Researcher: The target is a putative pterin-4-alpha-carbinolamine dehydratase from Ulvibacterium: MEKLSERTITERLEKFERWQYKDGAIEANFTFKDFREAFSMMTHIAFECEAHNHHPDWTNVYNSLKIRLNTHDAGGVTEKDFQLAHSIEEIIL

The starting nanobody, numbered sequentially along its chain, is: QVQLVESGGGLVQAGGSLRLSCTASGRPISDFNMAWFRQAPGKEREFLATVVRINGTRYYMDSVKGRFTISRDKGKNTVYLQMDSLKPEDTAVYYCTALEDPLNMDFYWGQGTQVTVSS

Here is the predicted structure of the unmutated complex.
Amino acid sequence: MEKLSERTITERLEKFERWQYKDGAIEANFTFKDFREAFSMMTHIAFECEAHNHHPDWTNVYNSLKIRLNTHDAGGVTEKDFQLAHSIEEIIL
Amino acid sequence: QVQLVESGGGLVQAGGSLRLSCTASGRPISDFNMAWFRQAPGKEREFLATVVRINGTRYYMDSVKGRFTISRDKGKNTVYLQMDSLKPEDTAVYYCTALEDPLNMDFYWGQGTQVTVSS
Repeated sequence: MEKLSERTITERLEKFERWQYKDGAIEANFTFKDFREAFSMMTHIAFECEAHNHHPDWTNVYNSLKIRLNTHDAGGVTEKDFQLAHSIEEIIL
Repeated sequence: QVQLVESGGGLVQAGGSLRLSCTASGRPISDFNMAWFRQAPGKEREFLATVVRINGTRYYMDSVKGRFTISRDKGKNTVYLQMDSLKPEDTAVYYCTALEDPLNMDFYWGQGTQVTVSS
């Protein structure tokens, strides 16, 4: 799968208002009620990532979750990253 | 390490019900977030349902919500998938999966059990 141009990424991000292009990845931050909710959402997301066979680089601090998506084999952001971002938003939002 | 063995699959008529079992050995299921997946021939794996270890919250994908129920029996170290109102499109190999920590994404998988739903 080929990496997307920066212009294409910018155009696709118009539909993903919570996500920004940063340092070769698309990135979003989510805040939950507490750690239990964050853990539960991460658990749900993790199983969906496994189904996609595509996994984020993410950081959890208490009720906060930062998610970064790119495709290492392509050296950048691909359609696979946007597909996973969509699935993640369906779970969280 | 944990080993997972699914059972309870078989042939069932459309509209029917079936209960799958996943028995764990080596470690208690309370250590894990437990889930069910399926894979139909020529299709990608599909996540179906999970029960979260820390609070017992259950999540279902839309394709099975209202028809499938995930549950646990810690005494038998077993996770169940109750499948009701079965459709031919539910035909697949069903897999039990365990995940200790979502941050690490180390998944344990069973061998699978076949479910076939006939018209």

Where do they meet?

Modeller: Mostly along a helical stretch of the target, from Arg36 to Ala51. Target Phe47 is surrounded by binder Asn33, Ala35, Phe37, Thr50, Thr97, Leu99, Phe107 and the binder's own Phe47. CDR2 lies over target Arg36 to His44, CDR3 reaches target His55, Pro56 and Trp58, and framework Arg45 and Trp109 make polar contacts with target Glu50. All structures and binding outcomes here are computed rather than measured.

Researcher: What do the mutations I54V and Y59P do? In CDR2, Ile54 touches target Arg36 and Phe39, and Tyr59 touches target Ser40 and His44.

Modeller: The design is expected to be a weaker binder. Val54 keeps both partners, but Pro59 reaches only His44, and several neighbors leave target Phe39. Proline may distort the supporting strand.

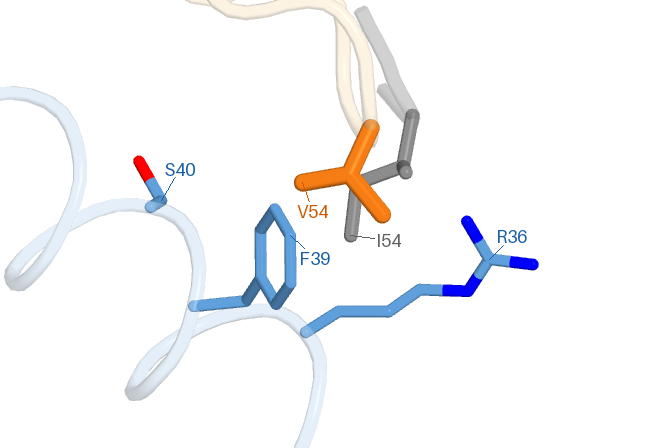
I54V beside target Arg36, Phe39 and Ser40, with the old side chain gray, the new one orange and target residues blue. Here and below, any dashes link polar atoms that lie close in one sampled model; the text goes by what most predictions agree on, which may be fewer bonds.

Researcher: And Y59T with R53W, where CDR2's Arg53 rests against target Phe39?

Modeller: That is computed to be unfavorable. Trp53 still meets Phe39, while Thr59 keeps target His44 and loses Ser40. The contacts offer no clear cause.

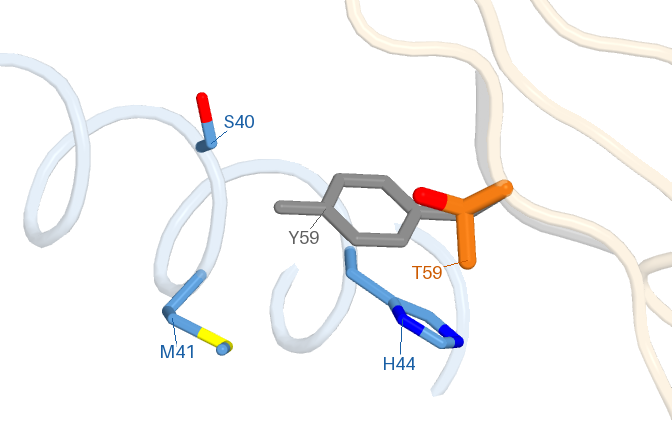
Y59T with target Ser40, Met41 and His44.

Researcher: In CDR3, Leu99 touches target Phe47, and Phe107 touches target Ala46, Phe47 and Glu50. What about L99S with F107L?

Modeller: A much weaker binder is expected. Both still reach target Phe47, but Leu107 loses Ala46. Shrinking both side chains probably leaves this hydrophobic patch poorly covered.

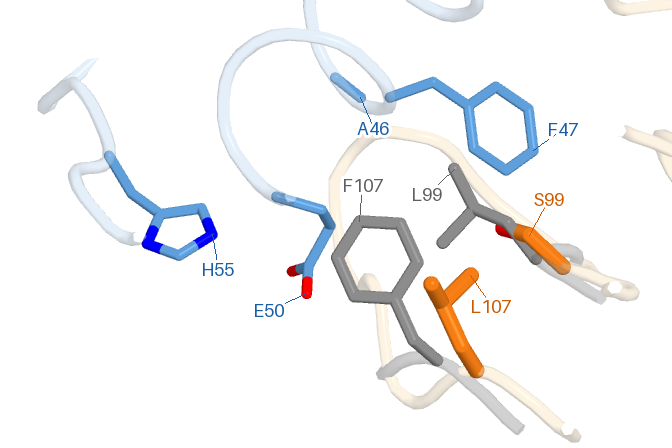
F107L and L99S near target Ala46, Phe47, Glu50 and His55.

Researcher: Suppose Leu99 grows instead, with L99F, while Y59F removes the hydroxyl near target Ser40 and His44?

Modeller: The pair is computed to be strongly unfavorable. Phe59 retains its partners, and Phe99 adds target Thr43 and Ala46. The larger ring may crowd the helix, though neither mutation is isolated.

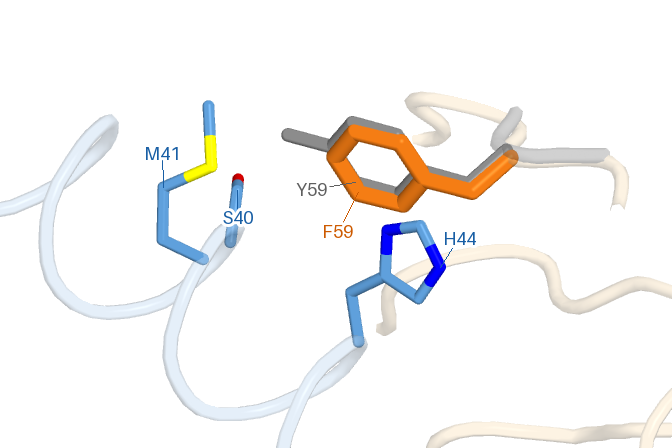
Y59F beside target Ser40, Met41 and His44.

Researcher: How about N55D and M105F? Asn55 in CDR2 hydrogen-bonds to target Ser40, and Met105 in CDR3 lies against target His55, Pro56 and Trp58.

Modeller: This is expected to be a stronger binder and becomes the parent, the design that further mutations build on. Asp55 forms a salt bridge with target Arg36. Phe105 keeps methionine's partners and adds target Ala46 and Cys49. Charge pairing, fuller packing or both could be responsible.

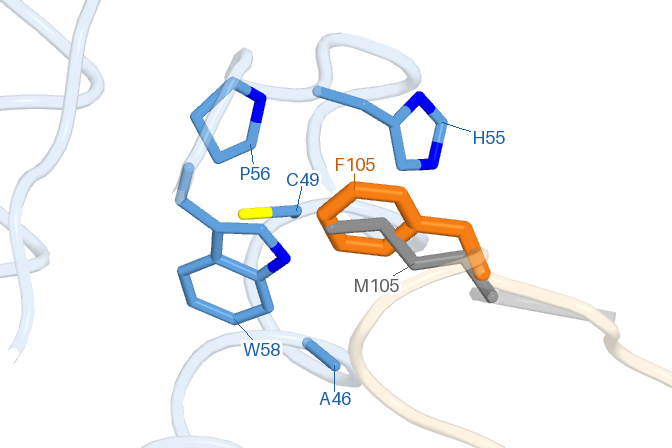
M105F among target Ala46, Cys49, His55, Pro56 and Trp58.

Researcher: In this parent, CDR3's Leu103 touches target Met42 and makes a backbone hydrogen bond to target Trp58. What of L103R, with L99T beside target Phe47?

Modeller: They are computed to be unfavorable. Arg103 keeps those contacts and adds a hydrogen bond to target Asn60, and Thr99 stays on Phe47. Binder Trp109 loses its bond to target Glu50. Polar replacements may suit these nonpolar partners less well than leucine.

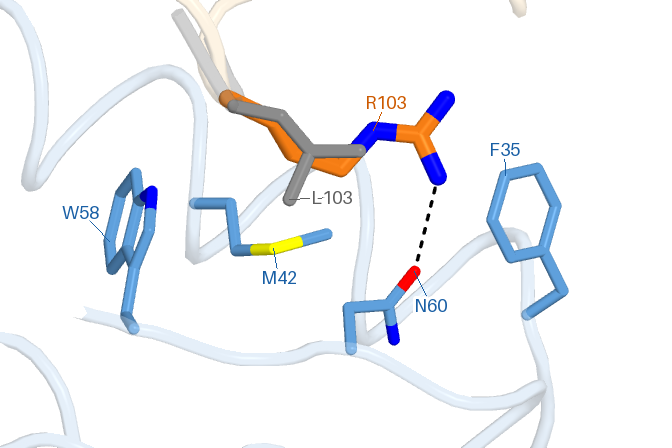
L103R with target Phe35, Met42, Trp58 and Asn60.

Researcher: And N33M with I54V? Asn33 in CDR1 meets target Thr43 and Phe47, while Ile54 meets target Arg36 and Phe39.

Modeller: Binding is expected to be much weaker. Met33 keeps its partners, but Val54 and binder Val52 lose their hold on the target, suggesting that this part of CDR2 lifts away.

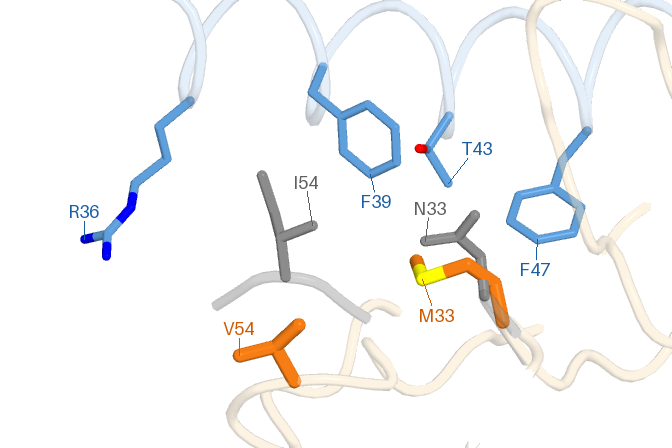
N33M and I54V near target Arg36, Phe39, Thr43 and Phe47.

Researcher: What if I54V comes with L103I, at the leucine touching target Met42?

Modeller: That design is computed to be unfavorable. Val54 touches only target Phe39, and Ile103 keeps the backbone bond but loses Met42. Both probably lack the reach of the originals.

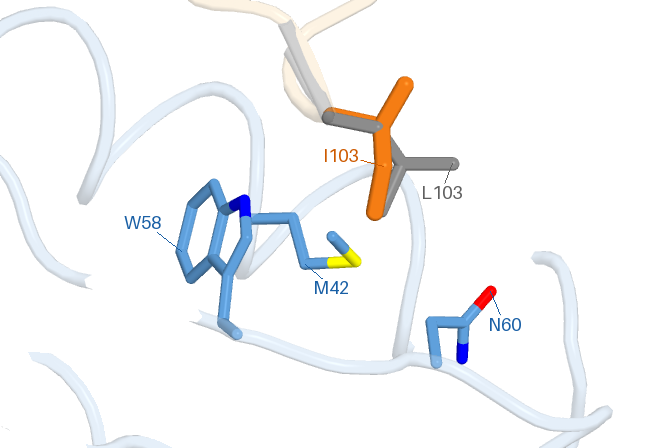
L103I beside target Met42, Trp58 and Asn60.

Researcher: Take Y59N and F107Y. Tyr59 lies on target Ser40 and His44, and Phe107 on target Ala46, Phe47 and Glu50.

Modeller: The result is computed to be about neutral, so the parent stays. Tyr107 hydrogen-bonds to the backbone of target Ala46 and reaches target His55, while Asn59 keeps only His44. A gain and a loss may cancel.

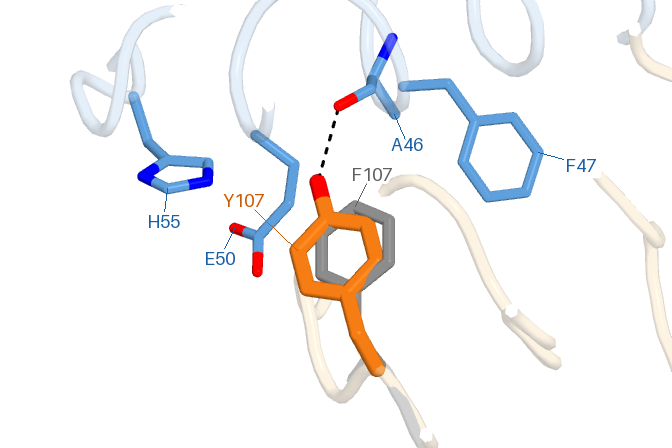
F107Y with target Ala46, Phe47, Glu50 and His55.

Researcher: What about T50R and L103S, where CDR2's Thr50 touches target Phe47 and Leu103 covers target Met42?

Modeller: They are computed to be highly unfavorable. The binder cannot be placed reliably, so its contacts are unknown. A long, charged arginine plausibly fits badly in the cluster around target Phe47.

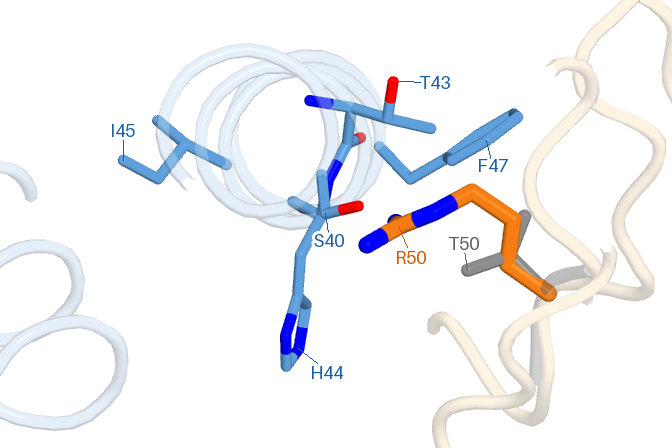
T50R laid onto the parent's pose, near target Thr43, His44 and Phe47.

Researcher: And R58T with Y59I? Arg58 in CDR2 has no persistent target contact, and Tyr59 still meets target Ser40 and His44.

Modeller: A stronger binder is expected, and it becomes the parent. Thr58 stays off the target, Ile59 touches only His44, and binder Leu103 gains packing against target Trp58 and Asn60. These beta-branched residues may steady their strand, but the local contacts don't explain the gain.

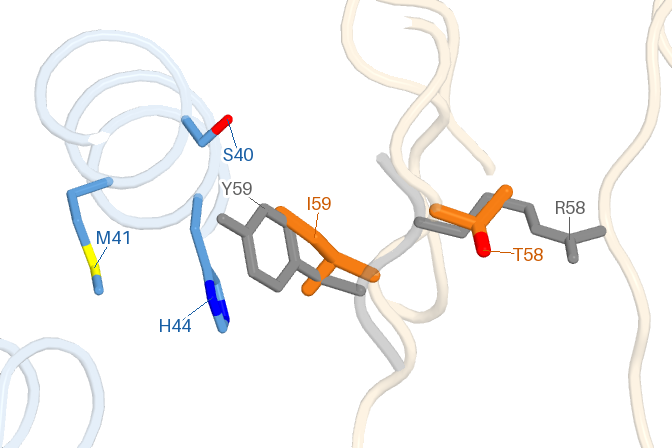
Y59I and R58T near target Ser40, Met41 and His44.

Researcher: Leu103 now meets target Met42, Trp58 and Asn60. How does L103M fare with F107L, which removes the ring over target Ala46?

Modeller: The combination is computed to be unfavorable. Met103 adds target Thr59, but Leu107 loses Ala46, and binder Trp109 loses its bond to target Glu50. Leucine again seems a poor substitute for that ring.

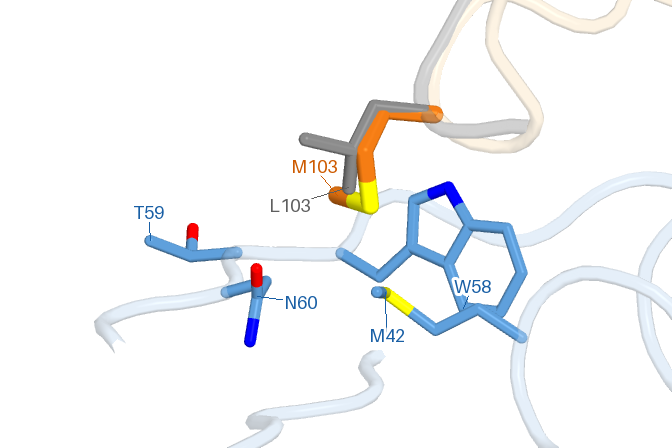
L103M with target Met42, Trp58, Thr59 and Asn60.

Researcher: What about D55E and T97W? Asp55 pairs with target Arg36, and CDR3's Thr97 only grazes target Phe47.

Modeller: The design is expected to be a far weaker binder, and no dependable arrangement emerges. Glutamate preserves the charge, so tryptophan's bulk is the likelier problem.

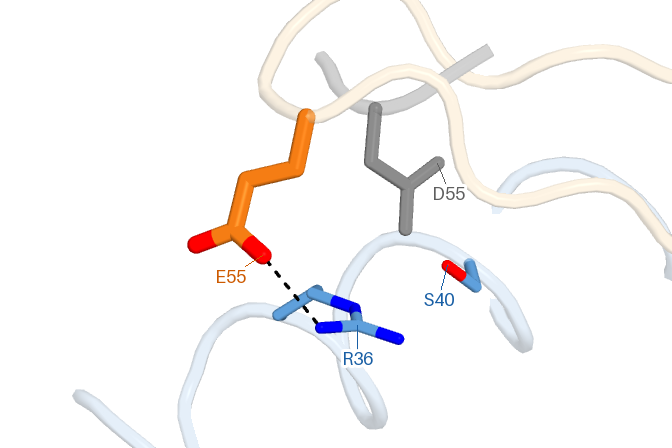
D55E beside target Arg36 and Ser40.

Researcher: And I59H with F107N, replacing the isoleucine on target His44 and the ring on target Ala46, Phe47 and Glu50?

Modeller: That is computed to be strongly unfavorable, with the binder's placement uncertain. Asparagine probably cannot replace the ring's broad nonpolar surface, though His59 may contribute.

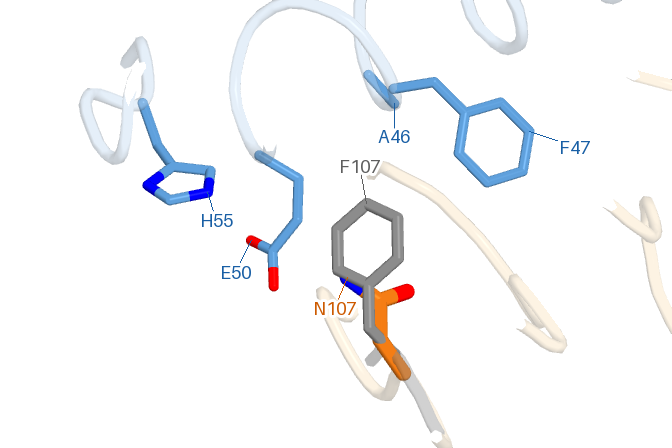
F107N laid onto the parent's pose, with target Ala46, Phe47, Glu50 and His55.

Researcher: What do L99W and F105W do? Leu99 touches target Phe47, and Phe105 touches target Ala46, Cys49, His55, Pro56 and Trp58.

Modeller: Much weaker binding is expected. Trp99 adds target Thr43, Ala46 and Trp58, and Trp105 hydrogen-bonds to the backbone of target Pro56. However, binder Leu103 loses target Met42 and its bond to Trp58. The extra bulk seems to displace the loop.

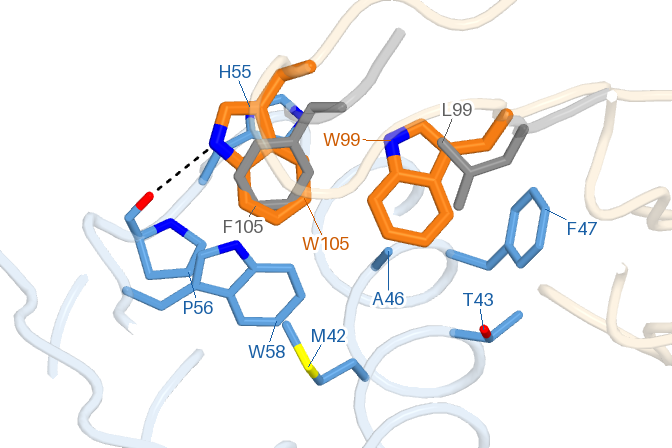
F105W and L99W among target Thr43, Ala46, Phe47, Pro56 and Trp58.

Researcher: Consider I54Y, at the contact with target Arg36 and Phe39, and T97E, at the edge of target Phe47.

Modeller: Together they are computed to be very unfavorable. Tyr54 keeps both partners. Glu97 presses against Phe47 but sits close to target Glu50, so charge repulsion is a likely cause.

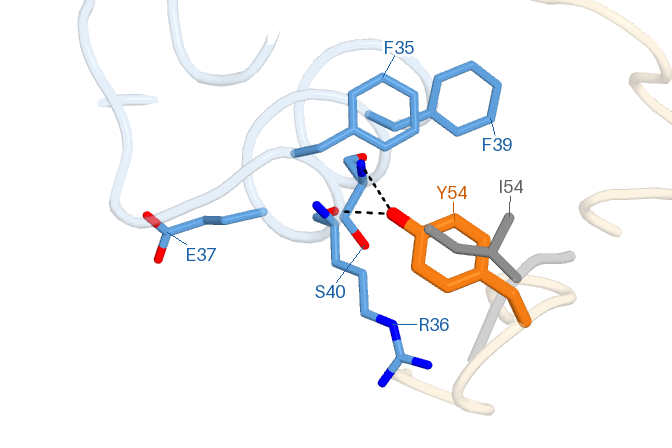
I54Y near target Phe35, Arg36, Phe39 and Ser40.

Researcher: And T97V at that same edge, with F107Y over target Ala46, Phe47 and Glu50?

Modeller: This is computed to be favorable and becomes the parent. Val97 only brushes Phe47, while Tyr107 again bonds to the backbone of target Ala46 and reaches target His55. The added hydroxyl and the nonpolar valine may both help.

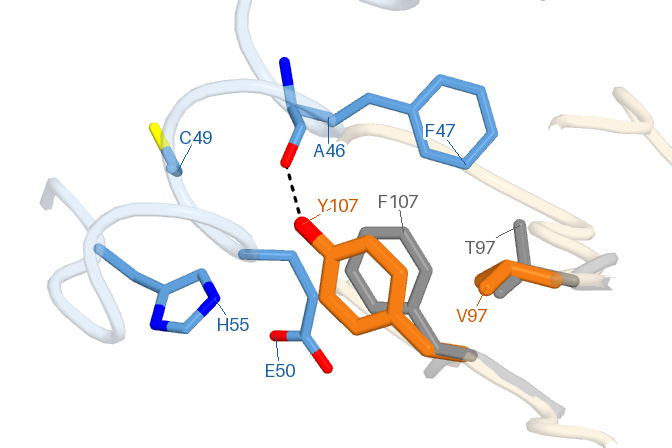
F107Y and T97V with target Ala46, Phe47, Glu50 and His55.

Researcher: What if Y107T replaces that tyrosine, alongside V52L, where CDR2's Val52 touches target Phe39, Ser40 and Thr43?

Modeller: A far weaker binder is expected. Leu52 loses Phe39, Thr107 keeps only target Glu50, and binder Trp109 leaves Glu50. Removing the ring probably loosens this side of the interface.

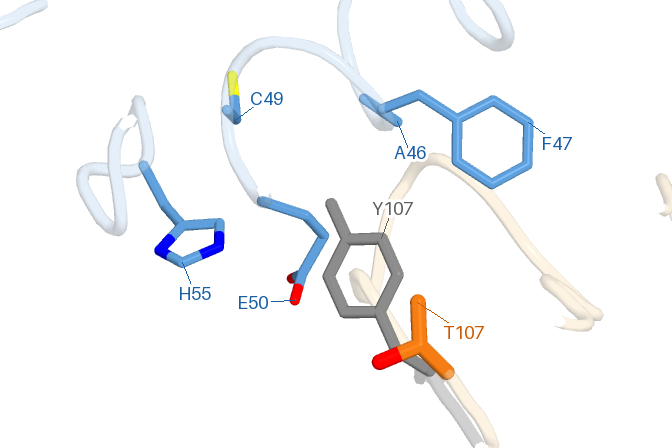
Y107T beside target Ala46, Phe47, Glu50 and His55.

Researcher: Which design is best overall?

Modeller: The one carrying N55D, R58T, Y59I, T97V, M105F and F107Y, expected to be a much stronger binder than the start: QVQLVESGGGLVQAGGSLRLSCTASGRPISDFNMAWFRQAPGKEREFLATVVRIDGTTIYMDSVKGRFTISRDKGKNTVYLQMDSLKPEDTAVYYCVALEDPLNFDYYWGQGTQVTVSS

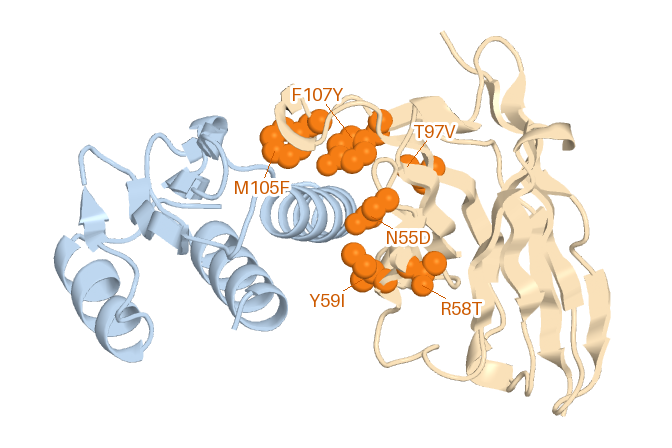
The final complex, target pale blue and binder pale orange, with side chains that differ from the start as orange spheres.

Researcher: What does this target want from a binder?

Modeller: The predictions favor a snug, largely nonpolar surround for target Phe47, with binder Leu99 and compact residues at 50 and 97. They favor phenylalanine at binder 105 against target Pro56 and Trp58, and an aromatic at 107, where tyrosine can bond to the helix backbone. Binder Leu103 covers target Met42, binder Val52 and Ile54 cover target Phe39, and framework Arg45 and Trp109 hold target Glu50. In CDR2, Asp55 suits target Arg36, and Ile59 suits target His44.

Because mutations come in pairs, individual preferences are inferences. The predictions argue against bulk or charge at binder 50 and 97, aromatic or small polar residues at 99, and losing the ring at 107. Extra contacts alone do not make a better design.